Side-chain swaps in a minibinder against Peptidase M15

The target is Peptidase M15 from Gammaproteobacteria.

Target sequence: MVNHPTQARQHTAGQLTGQETSHLASLAPDGGHPFVHQQMLPAFEALKEAANKAGFDLQIASAFRPFERQLLIWNNKYLGKRPLLDSDSQPLDPSSLTDLEKIHAIMRWSALPGASRHHWGTDIDVYAANCLPEGVQLQLEPWEYQTGGHQAEFSQWLNHHMARFGFYLPYAEDRNGVACEPWHISYFPVSKYLLSQLTPDLLKRTLSQSELAGKSHILENLDSLYTRYIENICEV

Starting binder sequence: MIYRVEEVTEEDIDELARKYVKRAKEMGYKDVNESLARHLIRFFLEQIRGRKYFAEEEAFKFLESFQVAESTPAEQRR

Here is the predicted structure of the unmutated complex.
Amino acid sequence: MVNHPTQARQHTAGQLTGQETSHLASLAPDGGHPFVHQQMLPAFEALKEAANKAGFDLQIASAFRPFERQLLIWNNKYLGKRPLLDSDSQPLDPSSLTDLEKIHAIMRWSALPGASRHHWGTDIDVYAANCLPEGVQLQLEPWEYQTGGHQAEFSQWLNHHMARFGFYLPYAEDRNGVACEPWHISYFPVSKYLLSQLTPDLLKRTLSQSELAGKSHILENLDSLYTRYIENICEV
Amino acid sequence: MIYRVEEVTEEDIDELARKYVKRAKEMGYKDVNESLARHLIRFFLEQIRGRKYFAEEEAFKFLESFQVAESTPAEQRR
């Protein structure tokens, strides 16, 4: 009995939804955060080395995100404890939104818990630390990576070189789903097998068992939310 | 307090989580709760599998590494 290649790439429900860490390795010397998918580690180190030779101190702003962290973020946004942002990153008035409109506003920038690509450890947000002006904190906003932004040269380099290390941009363009995220790269050799394993049924079960704010509205509309925000990514 | 890794119980995890949440809130971290802390403690235990002992402060340092990342302006705006 030889394991089929697709079995070797199978992940558990917990690994897919950010509830397990058995597929991850720490990048920290002391074994803490950040974590990335263990199969991505050599490719990330090669990308970081190539960036360094090009003059960029490539760093991770966000890597593995736990399910409970994403749930906390979601609930705080839904319940008004964090701002809701429009497509231009400007605050929305939540009192003017229906529950479904609120869900759509959140999903422009944030994943449903269990559906974040950061749960897989294959998807990371990156920047060049030496390009960040002294005293400036990274915001992860599109202007920072666009012409005139402090990450623009790094973004251009990254876009031209990431593919040879196995990385691509799942949110390279705004496809009326998640907004354009030029900082968000994904390790295609692993991540290409994970989206299809994160099925609507798995997500429904995961969300039903959680303390998700807006749960009834989300579950009622999950098939359309899945198509629009989860399945709707850019191609390699 | 020192724990023997192979003897950690669910009650120990709950107590560590409660202690961490109290400590984190006293330090000013706002986005923390016991459910998240328990989850992160389980992650810590997964990562030190094979070790004999750990100190409570090691677990808290591990959990705090996630809190520092969550406190950045980028994370607060998202």
């Amino acid at each position: 009995m030889v394991n089929h290649p697709t079995q070797a790439r199978q992940h558990t429900a917990g690994q897919l939804t950010g509830q397990e860490t058995s597929h991850l390795a720490s990048l920290a010397p002391d074994g803490g955060h950040p974590f990335v998918h263990q199969q991505m580690l050599p490719a990330f180190e090669a990308l970081k080395e190539a960036a360094n030779k090009a003059g960029f101190d490539l760093q991770i702003a966000s890597a593995f995100r736990p399910f409970e962290r994403q749930l906390l973020i979601w609930n705080n946004k839904y319940l008004g404890k964090r701002p809701l942002l429009d497509s231009d990153s400007q605050p929305l008035d939540p009192s003017s939104l229906t529950d479904l409109e609120k869900i759509h506003a959140i999903m422009r920038w944030s994943a449903l818990p269990g559906a974040s690509r950061h749960h897989w450890g294959t998807d990371i947000d990156v920047y060049a630390a030496n390009c960040l002006p002294e005293g400036v904190q990274l915001q992860l906003e599109p202007w920072e990576y666009q012409t005139g932004g402090h990450q623009a040269e790094f973004s251009q380099w990254l876009n031209h070189h990431m593919a040879r290390f196995g990385f691509y941009l799942p949110y390279a363009e705004d496809r009326n789903g998640v907004a354009c995220e030029p900082w968000h790269i994904s390790y295609f050799p692993v991540s290409k097998y994970l989206l299809s394993q994160l099925t609507p049924d798995l997500l429904k079960r995961t969300l039903s068992q959680s303390e998700l704010a807006g749960k009834s509205h989300i579950l009622e509309n999950l098939d359309s939310l899945y198509t629009r925000y989860i399945e709707n990514i850019c191609e390699v | 307090m020192i724990y023997r890794v192979e003897e950690v119980t669910e009650e120990d995890i709950d107590e560590l989580a409660r202690k961490y949440v109290k400590r984190a809130k006293e330090m000013g971290y706002k986005d923390v709760n016991e459910s998240l802390a328990r989850h992160l403690i389980r992650f810590f235990l997964e990562q030190i599998r094979g070790r004999k002992y750990f100190a409570e402060e090691e677990a808290f340092k591990f959990l705090e590494s996630f809190q520092v990342a969550e406190s950045t302006p980028a994370e607060q705006r998202r």

Every structure described here, and every gain, loss or neutral effect, is a computational estimate rather than a measurement.

The first round makes the swap S65->N in the binder's third helix, and predicted binding is weaker than for the starting design. The serine forms a hydrogen bond with the backbone of target H33, whereas asparagine only grazes target D30 and H33. Binder H39 also loses contact with target Q19. The longer amide probably cannot reproduce the geometry of the short hydroxyl, and the starting design remains the parent sequence.

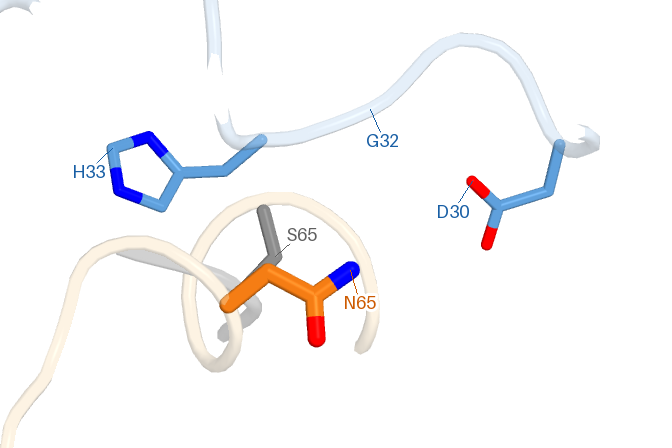
S65->N, with the old side chain in gray, the new one in orange, and target D30, G32 and H33 in blue. Dashes in these pictures mark polar contacts in a single prediction; only those that persist from model to model count as bonds in the text.

In round two, E46->H in the binder's second helix comes out behind in the prediction and is dropped. Glutamate hydrogen-bonds to both the backbone and side chain of target T21, which histidine hardly reaches. Binder Q47 also loses its bond to T21, and binder F43 its contact with target E20, suggesting that the ring disturbs a small network of interactions.

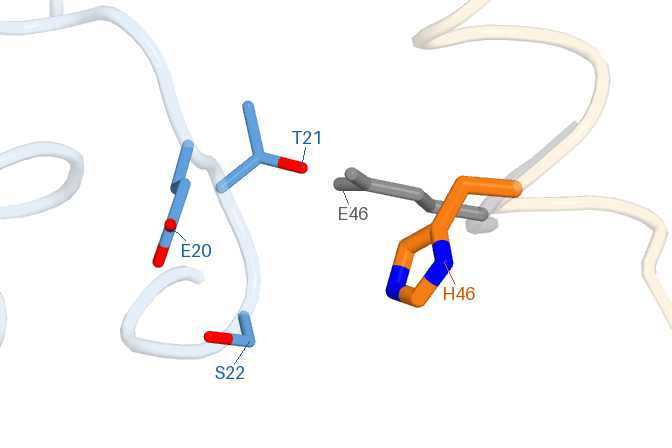
E46->H beside target E20, T21 and S22.

Round three tries R78->F at the binder's C terminus and leaves predicted binding about the same. The arginine uses its backbone to bond with target K77 and S110. Phenylalanine keeps the S110 bond, loses the other and rests against target L140. The exchange appears roughly even, and the parent sequence keeps R78.

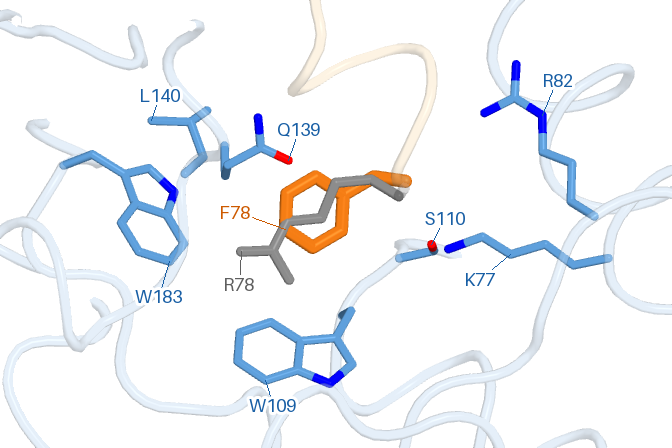
R78->F among target K77, W109, S110 and L140.

R78->T, in round four, comes out level with the parent sequence in the prediction. Threonine sits against target W109, S110 and V178 and forms hydrogen bonds with W109, H118 and E181. Nearby, binder E75 trades its salt bridge with target R65 for one with R82, and binder E70 loses its bridge to target R69. The terminus is more extensively engaged without a net benefit, so the swap is not kept.

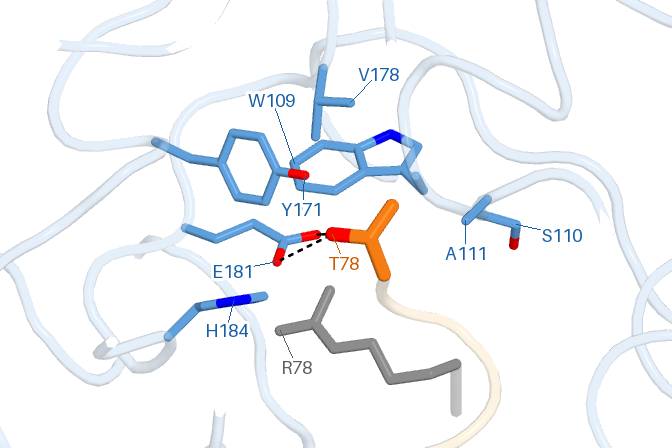
R78->T near target W109, S110, V178 and E181, with the old binder laid onto the new pose.

Round five combines S35->A and Q47->R in the binder's second helix, and the pair is predicted to improve binding. Alanine gives up the serine's hydrogen bond to target E68 and only brushes that residue. Arginine keeps the glutamine's contact with target F35 but replaces its bond to target T21 with bonds to the backbone of T21 and L24. A long hydrogen-bond donor plausibly suits those carbonyls, though this round cannot apportion the credit. Both swaps enter the parent sequence.

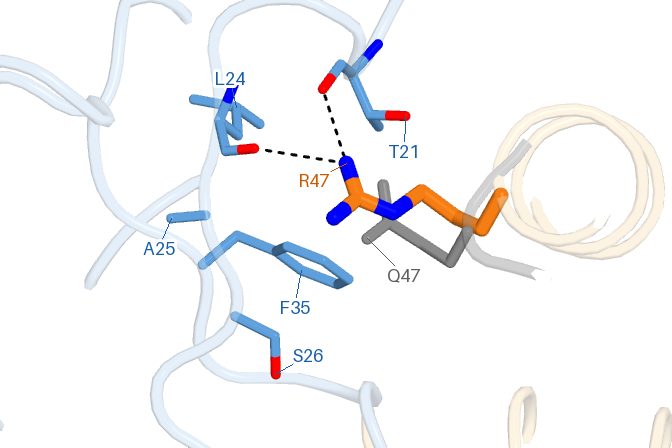
Q47->R with target T21, L24 and F35.

With R77->Y in the binder's fourth helix, round six brings no appreciable change in predicted binding. Arginine lies against target L140 and forms a salt bridge with E141. Tyrosine instead meets target K77 and R82 and bonds through its backbone to S110. Binder E70 and E75 lose salt bridges too, while binder F66 gains a backbone bond to target R69. The new contacts may offset the lost charge pairs, and R77 stays.

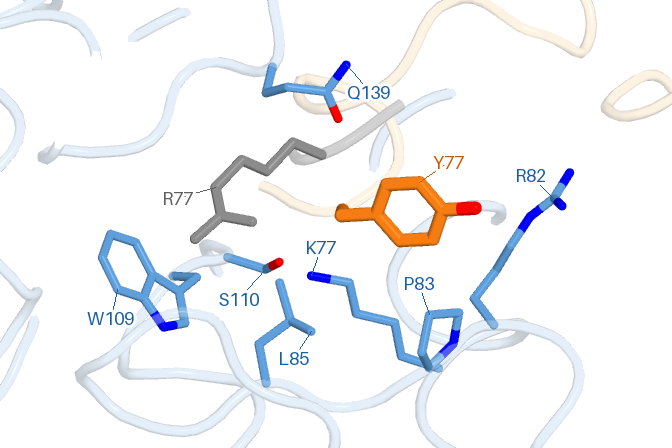
R77->Y alongside target K77, R82 and S110.

Round seven tests R78->W, which is neutral in the prediction. In the current parent model, the arginine forms a salt bridge with target E181 and a backbone bond to Q70. Tryptophan retains the Q70 bond and exchanges the bridge for contact with target S62, R65, R69 and I73. The large ring finds room but offers no evident advantage, and it is set aside.

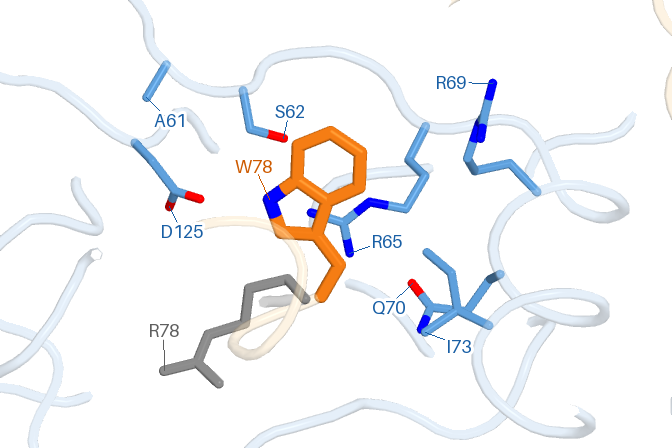
R78->W among target S62, R65, R69, Q70 and I73.

Round eight introduces E70->F in the binder's third helix, and predicted binding is stronger. The glutamate's salt bridge with target R69 disappears, and the phenyl ring lies against target P66 and R69. Binder E75 picks up a bridge to R69, although it loses a hydrogen bond to target S62. A likely explanation is that proline and the aliphatic stem of arginine offer a good surface for a ring, while the arginine's charge still finds a partner. F70 is carried forward.

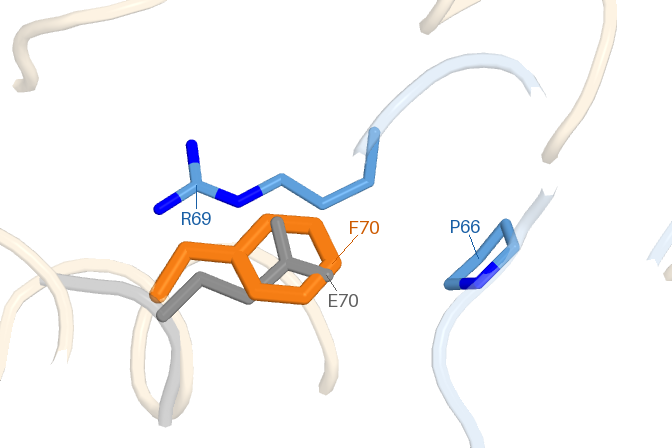
E70->F next to target P66 and R69.

Round nine pairs A35->V with F70->P, and the design comes out far behind in the prediction. Valine makes fuller contact with target E68 than alanine does, but proline has no lasting hold on the target, so the ring's contacts with P66 and R69 vanish. Binder H39 and E46 also lose bonds to the target backbone. Proline lacks a backbone amide hydrogen and may distort the third helix, but valine is also less comfortable in a helix than alanine. Neither swap is tested alone, and neither is kept.

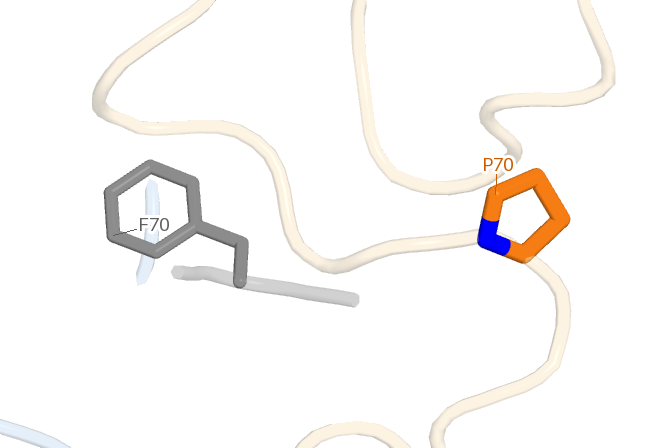
F70->P, with the old binder laid onto the new pose and no target residue near enough to draw.

In round ten, L36->R and L40->Y together are predicted to impair binding severely. Both lie in the binder's second helix. L36 nestles against target E68 and R69, whereas arginine only skims target L72. Tyrosine at position 40 makes more contact with target P66, but binder D31 loses its interactions with target L72 and R82. A positive charge near target R69, crowding by the tyrosine, or both could be responsible. The parent sequence is unchanged.

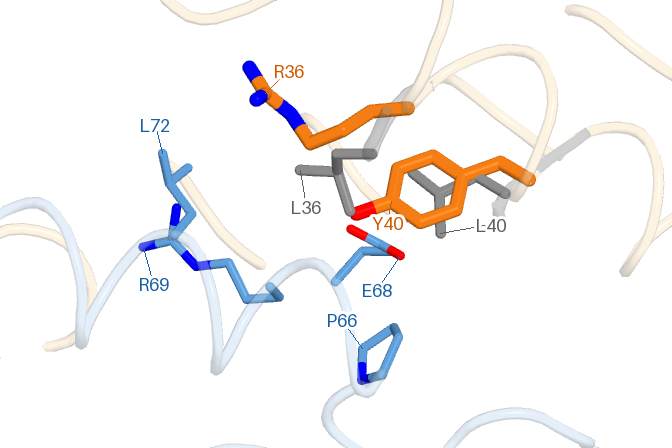
L36->R and L40->Y with target P66, E68, R69 and L72.

H39->F, in the binder's second helix, comes out ahead in the prediction in round eleven. Histidine bonds to the backbone of target G18 and touches Q19 and E68. Phenylalanine cannot make that bond, and settles among target Q19, T21, F64 and P66. Its neighbors adjust: binder A35 gains contact with target E68 and binder L36 with target P66, while binder F43 leaves target Q19, E20 and P66 and meets target F35. Covering the nonpolar F64 and P66 surface seems to outweigh the lost bond, and F39 joins the parent sequence.

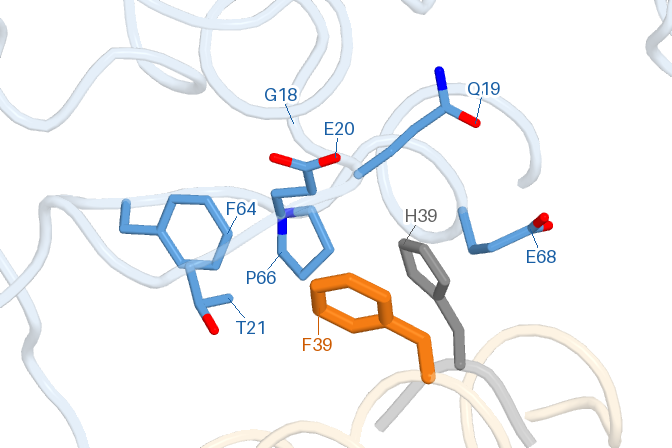
H39->F among target G18, Q19, T21, F64, P66 and E68.

Round twelve makes the swap R78->M, and predicted binding holds steady. Here the arginine engages target K77, W109, S110 and E181, while methionine makes only a backbone bond to target R82. That so much can go at no apparent cost suggests a mobile terminus whose contacts contribute little. Methionine is not adopted.

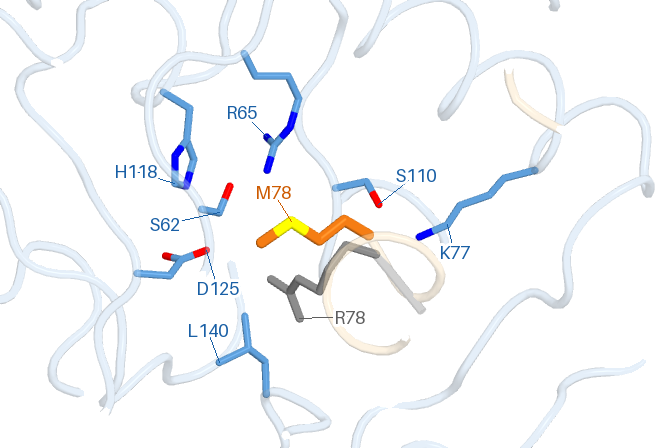
R78->M near target S62, R65, K77 and S110.

Round thirteen restores an original binder residue with R47->Q, and the prediction is essentially unchanged. Both side chains lean on target F35, and the arginine's earlier bonds to the target backbone are already absent from this parent model. Arginine therefore looks dispensable in this context. That hints at a role for S35->A in round five, but the intervening swaps prevent a firm conclusion. R47 remains.

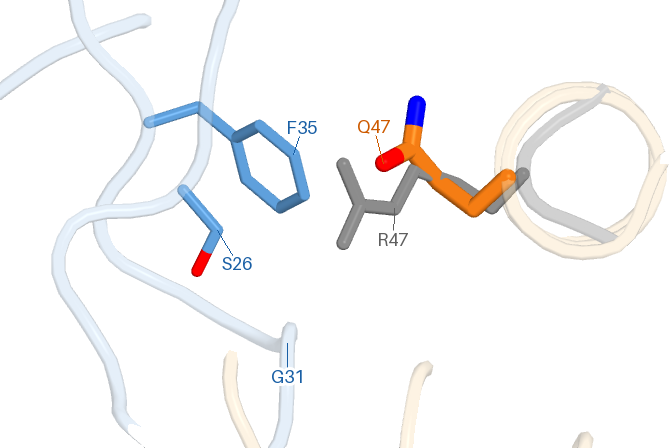
R47->Q beside target S26, G31 and F35.

Round fourteen couples N33->I in a binder loop with F43->I in the second helix, and predicted binding is far weaker. In the parent sequence, N33 has only glancing contact with target L72, while F43 sits against target T21, F35 and F64. The variant cannot be placed reliably on the target, so its contacts are unknown. Losing the central ring is a plausible cause, though the loop may also depend on its asparagine. Both swaps are discarded.

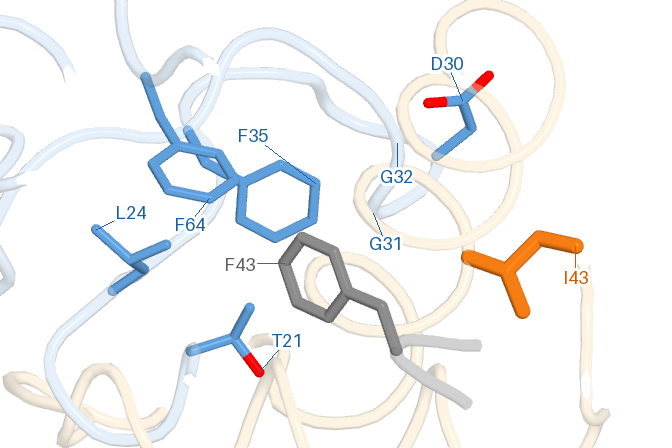
F43->I near target T21, F35 and F64, with the variant laid onto the earlier design's pose.

R77->K, the swap in round fifteen, makes little difference to predicted binding. Lysine preserves the salt bridge with target E141, as expected of another long, positive side chain. The arginine's contact with target Q139 is lost, along with a backbone bond from binder Q76 to target R82. The parent sequence retains arginine.

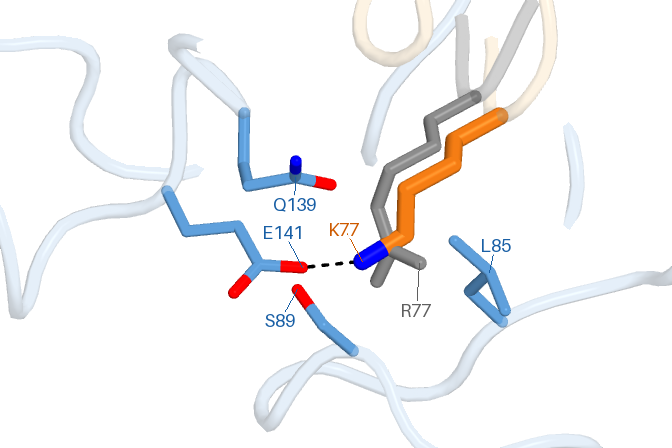
R77->K with target L85, S89, Q139 and E141.

In round sixteen, A74->R in the binder's fourth helix is predicted to impair binding. Both residues touch target Q139 and L140, but only alanine makes a backbone-to-backbone hydrogen bond with target L138. A small side chain probably lets the two main chains approach closely enough to pair, so that added bulk costs a bond the side chain takes no part in. A74 is retained.

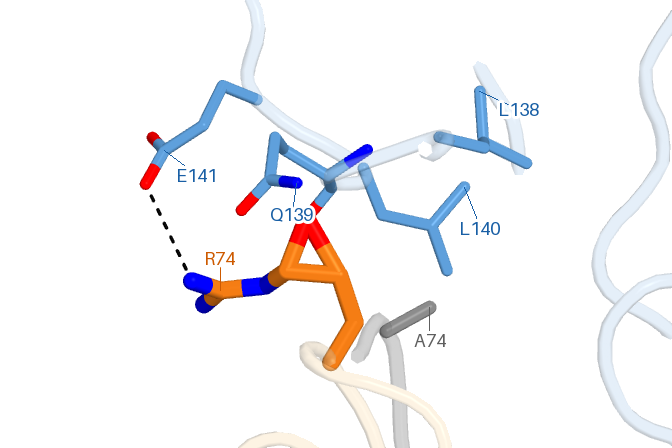
A74->R along target L138, Q139, L140 and E141.

Round seventeen tries F39->M, which finishes about even with the parent sequence in the prediction. Methionine keeps contact with target Q19 but exchanges T21, F64 and P66 for target F67 and E68. Binder F43 returns to target Q19, E20 and P66 and leaves target F35. A flexible hydrophobic residue apparently serves here too, perhaps because the neighboring ring covers some of the vacated surface. F39 stays.

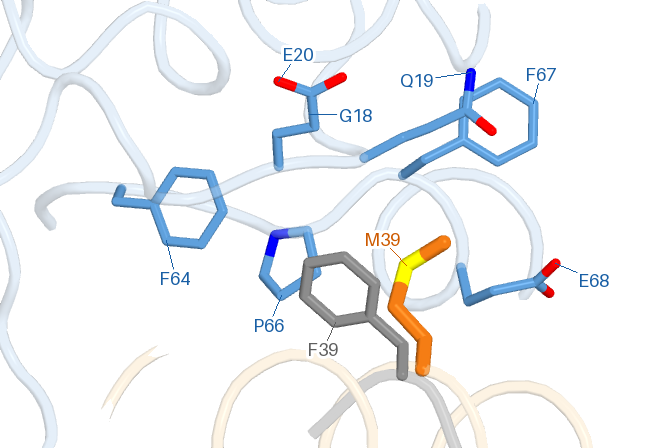
F39->M among target Q19, F64, P66, F67 and E68.

Round eighteen reverses a binder charge with E46->R, and predicted binding is much the same, so the swap is not kept. The glutamate's hydrogen bond and contact with target T21 give way to contact with target S22. Neither the negative charge nor that bond seems essential in this background. The setback with histidine in round two may thus reflect its shape or its different neighbors, a question the contacts do not settle.

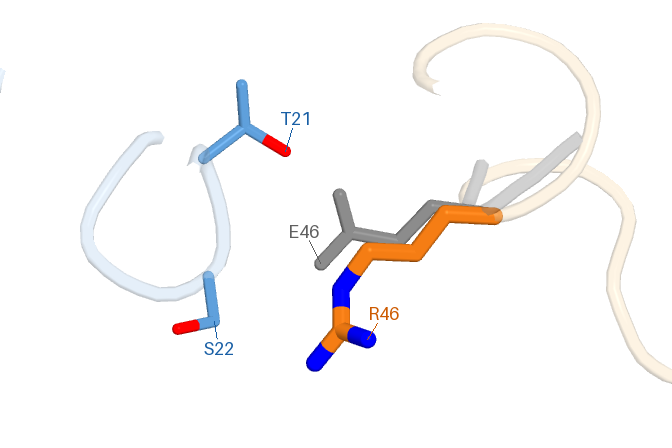
E46->R beside target T21 and S22.

The best design overall is the parent sequence established in round eleven. It carries S35->A, H39->F, Q47->R and E70->F, its modelled interface is confident, and its predicted binding is far stronger than that of the starting design.

Final binder sequence: MIYRVEEVTEEDIDELARKYVKRAKEMGYKDVNEALARFLIRFFLERIRGRKYFAEEEAFKFLESFQVAFSTPAEQRR

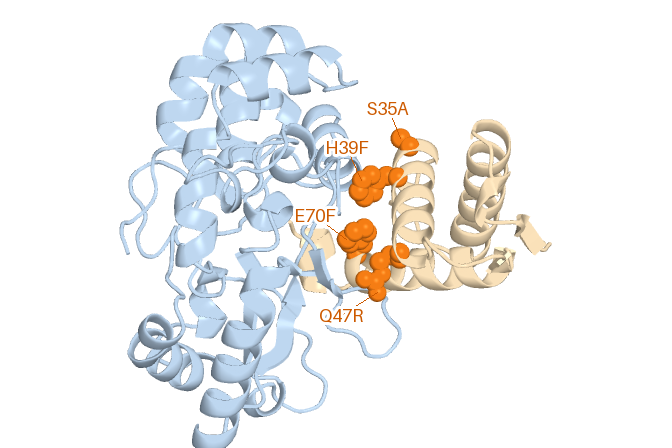
The whole final complex, with the target in pale blue, the binder in pale orange and the side chains that differ from the start as orange spheres.

The predictions favor a binder that presents a hydrophobic face to target F35, F64 and P66 and the stem of R69. Binder L36, F39, F43, F62, F66 and F70 form that face. The clearest evidence is at position 39, where phenylalanine beats histidine and methionine does about as well as phenylalanine, and at position 70, where a ring beats a salt-bridging glutamate. L36 and F43 are worth preserving, and alanine is a reasonable choice at 35, although the evidence for each comes from paired swaps. F62 and F66 are supported by their contacts alone.

Around that face, the predictions favor small residues where the binder meets target backbone: serine at 65 for target H33, and alanine at 74 for target L138. Binder D31 and E75 supply acidic partners for the target's R65, R69 and R82, though neither is varied. Binder positions 77 and 78 accept every replacement tried, position 47 takes glutamine or arginine, and position 46 takes glutamate or arginine, so a modelled polar contact at these sites is weak evidence that it matters.

The predictions argue against asparagine at binder position 65, arginine at 74 and histidine at 46. The largest predicted losses come from pairs of swaps that replace L36, F43 or F70, which makes it prudent to avoid adding charge or crowding to the hydrophobic face, shrinking its rings, or putting proline into its helices.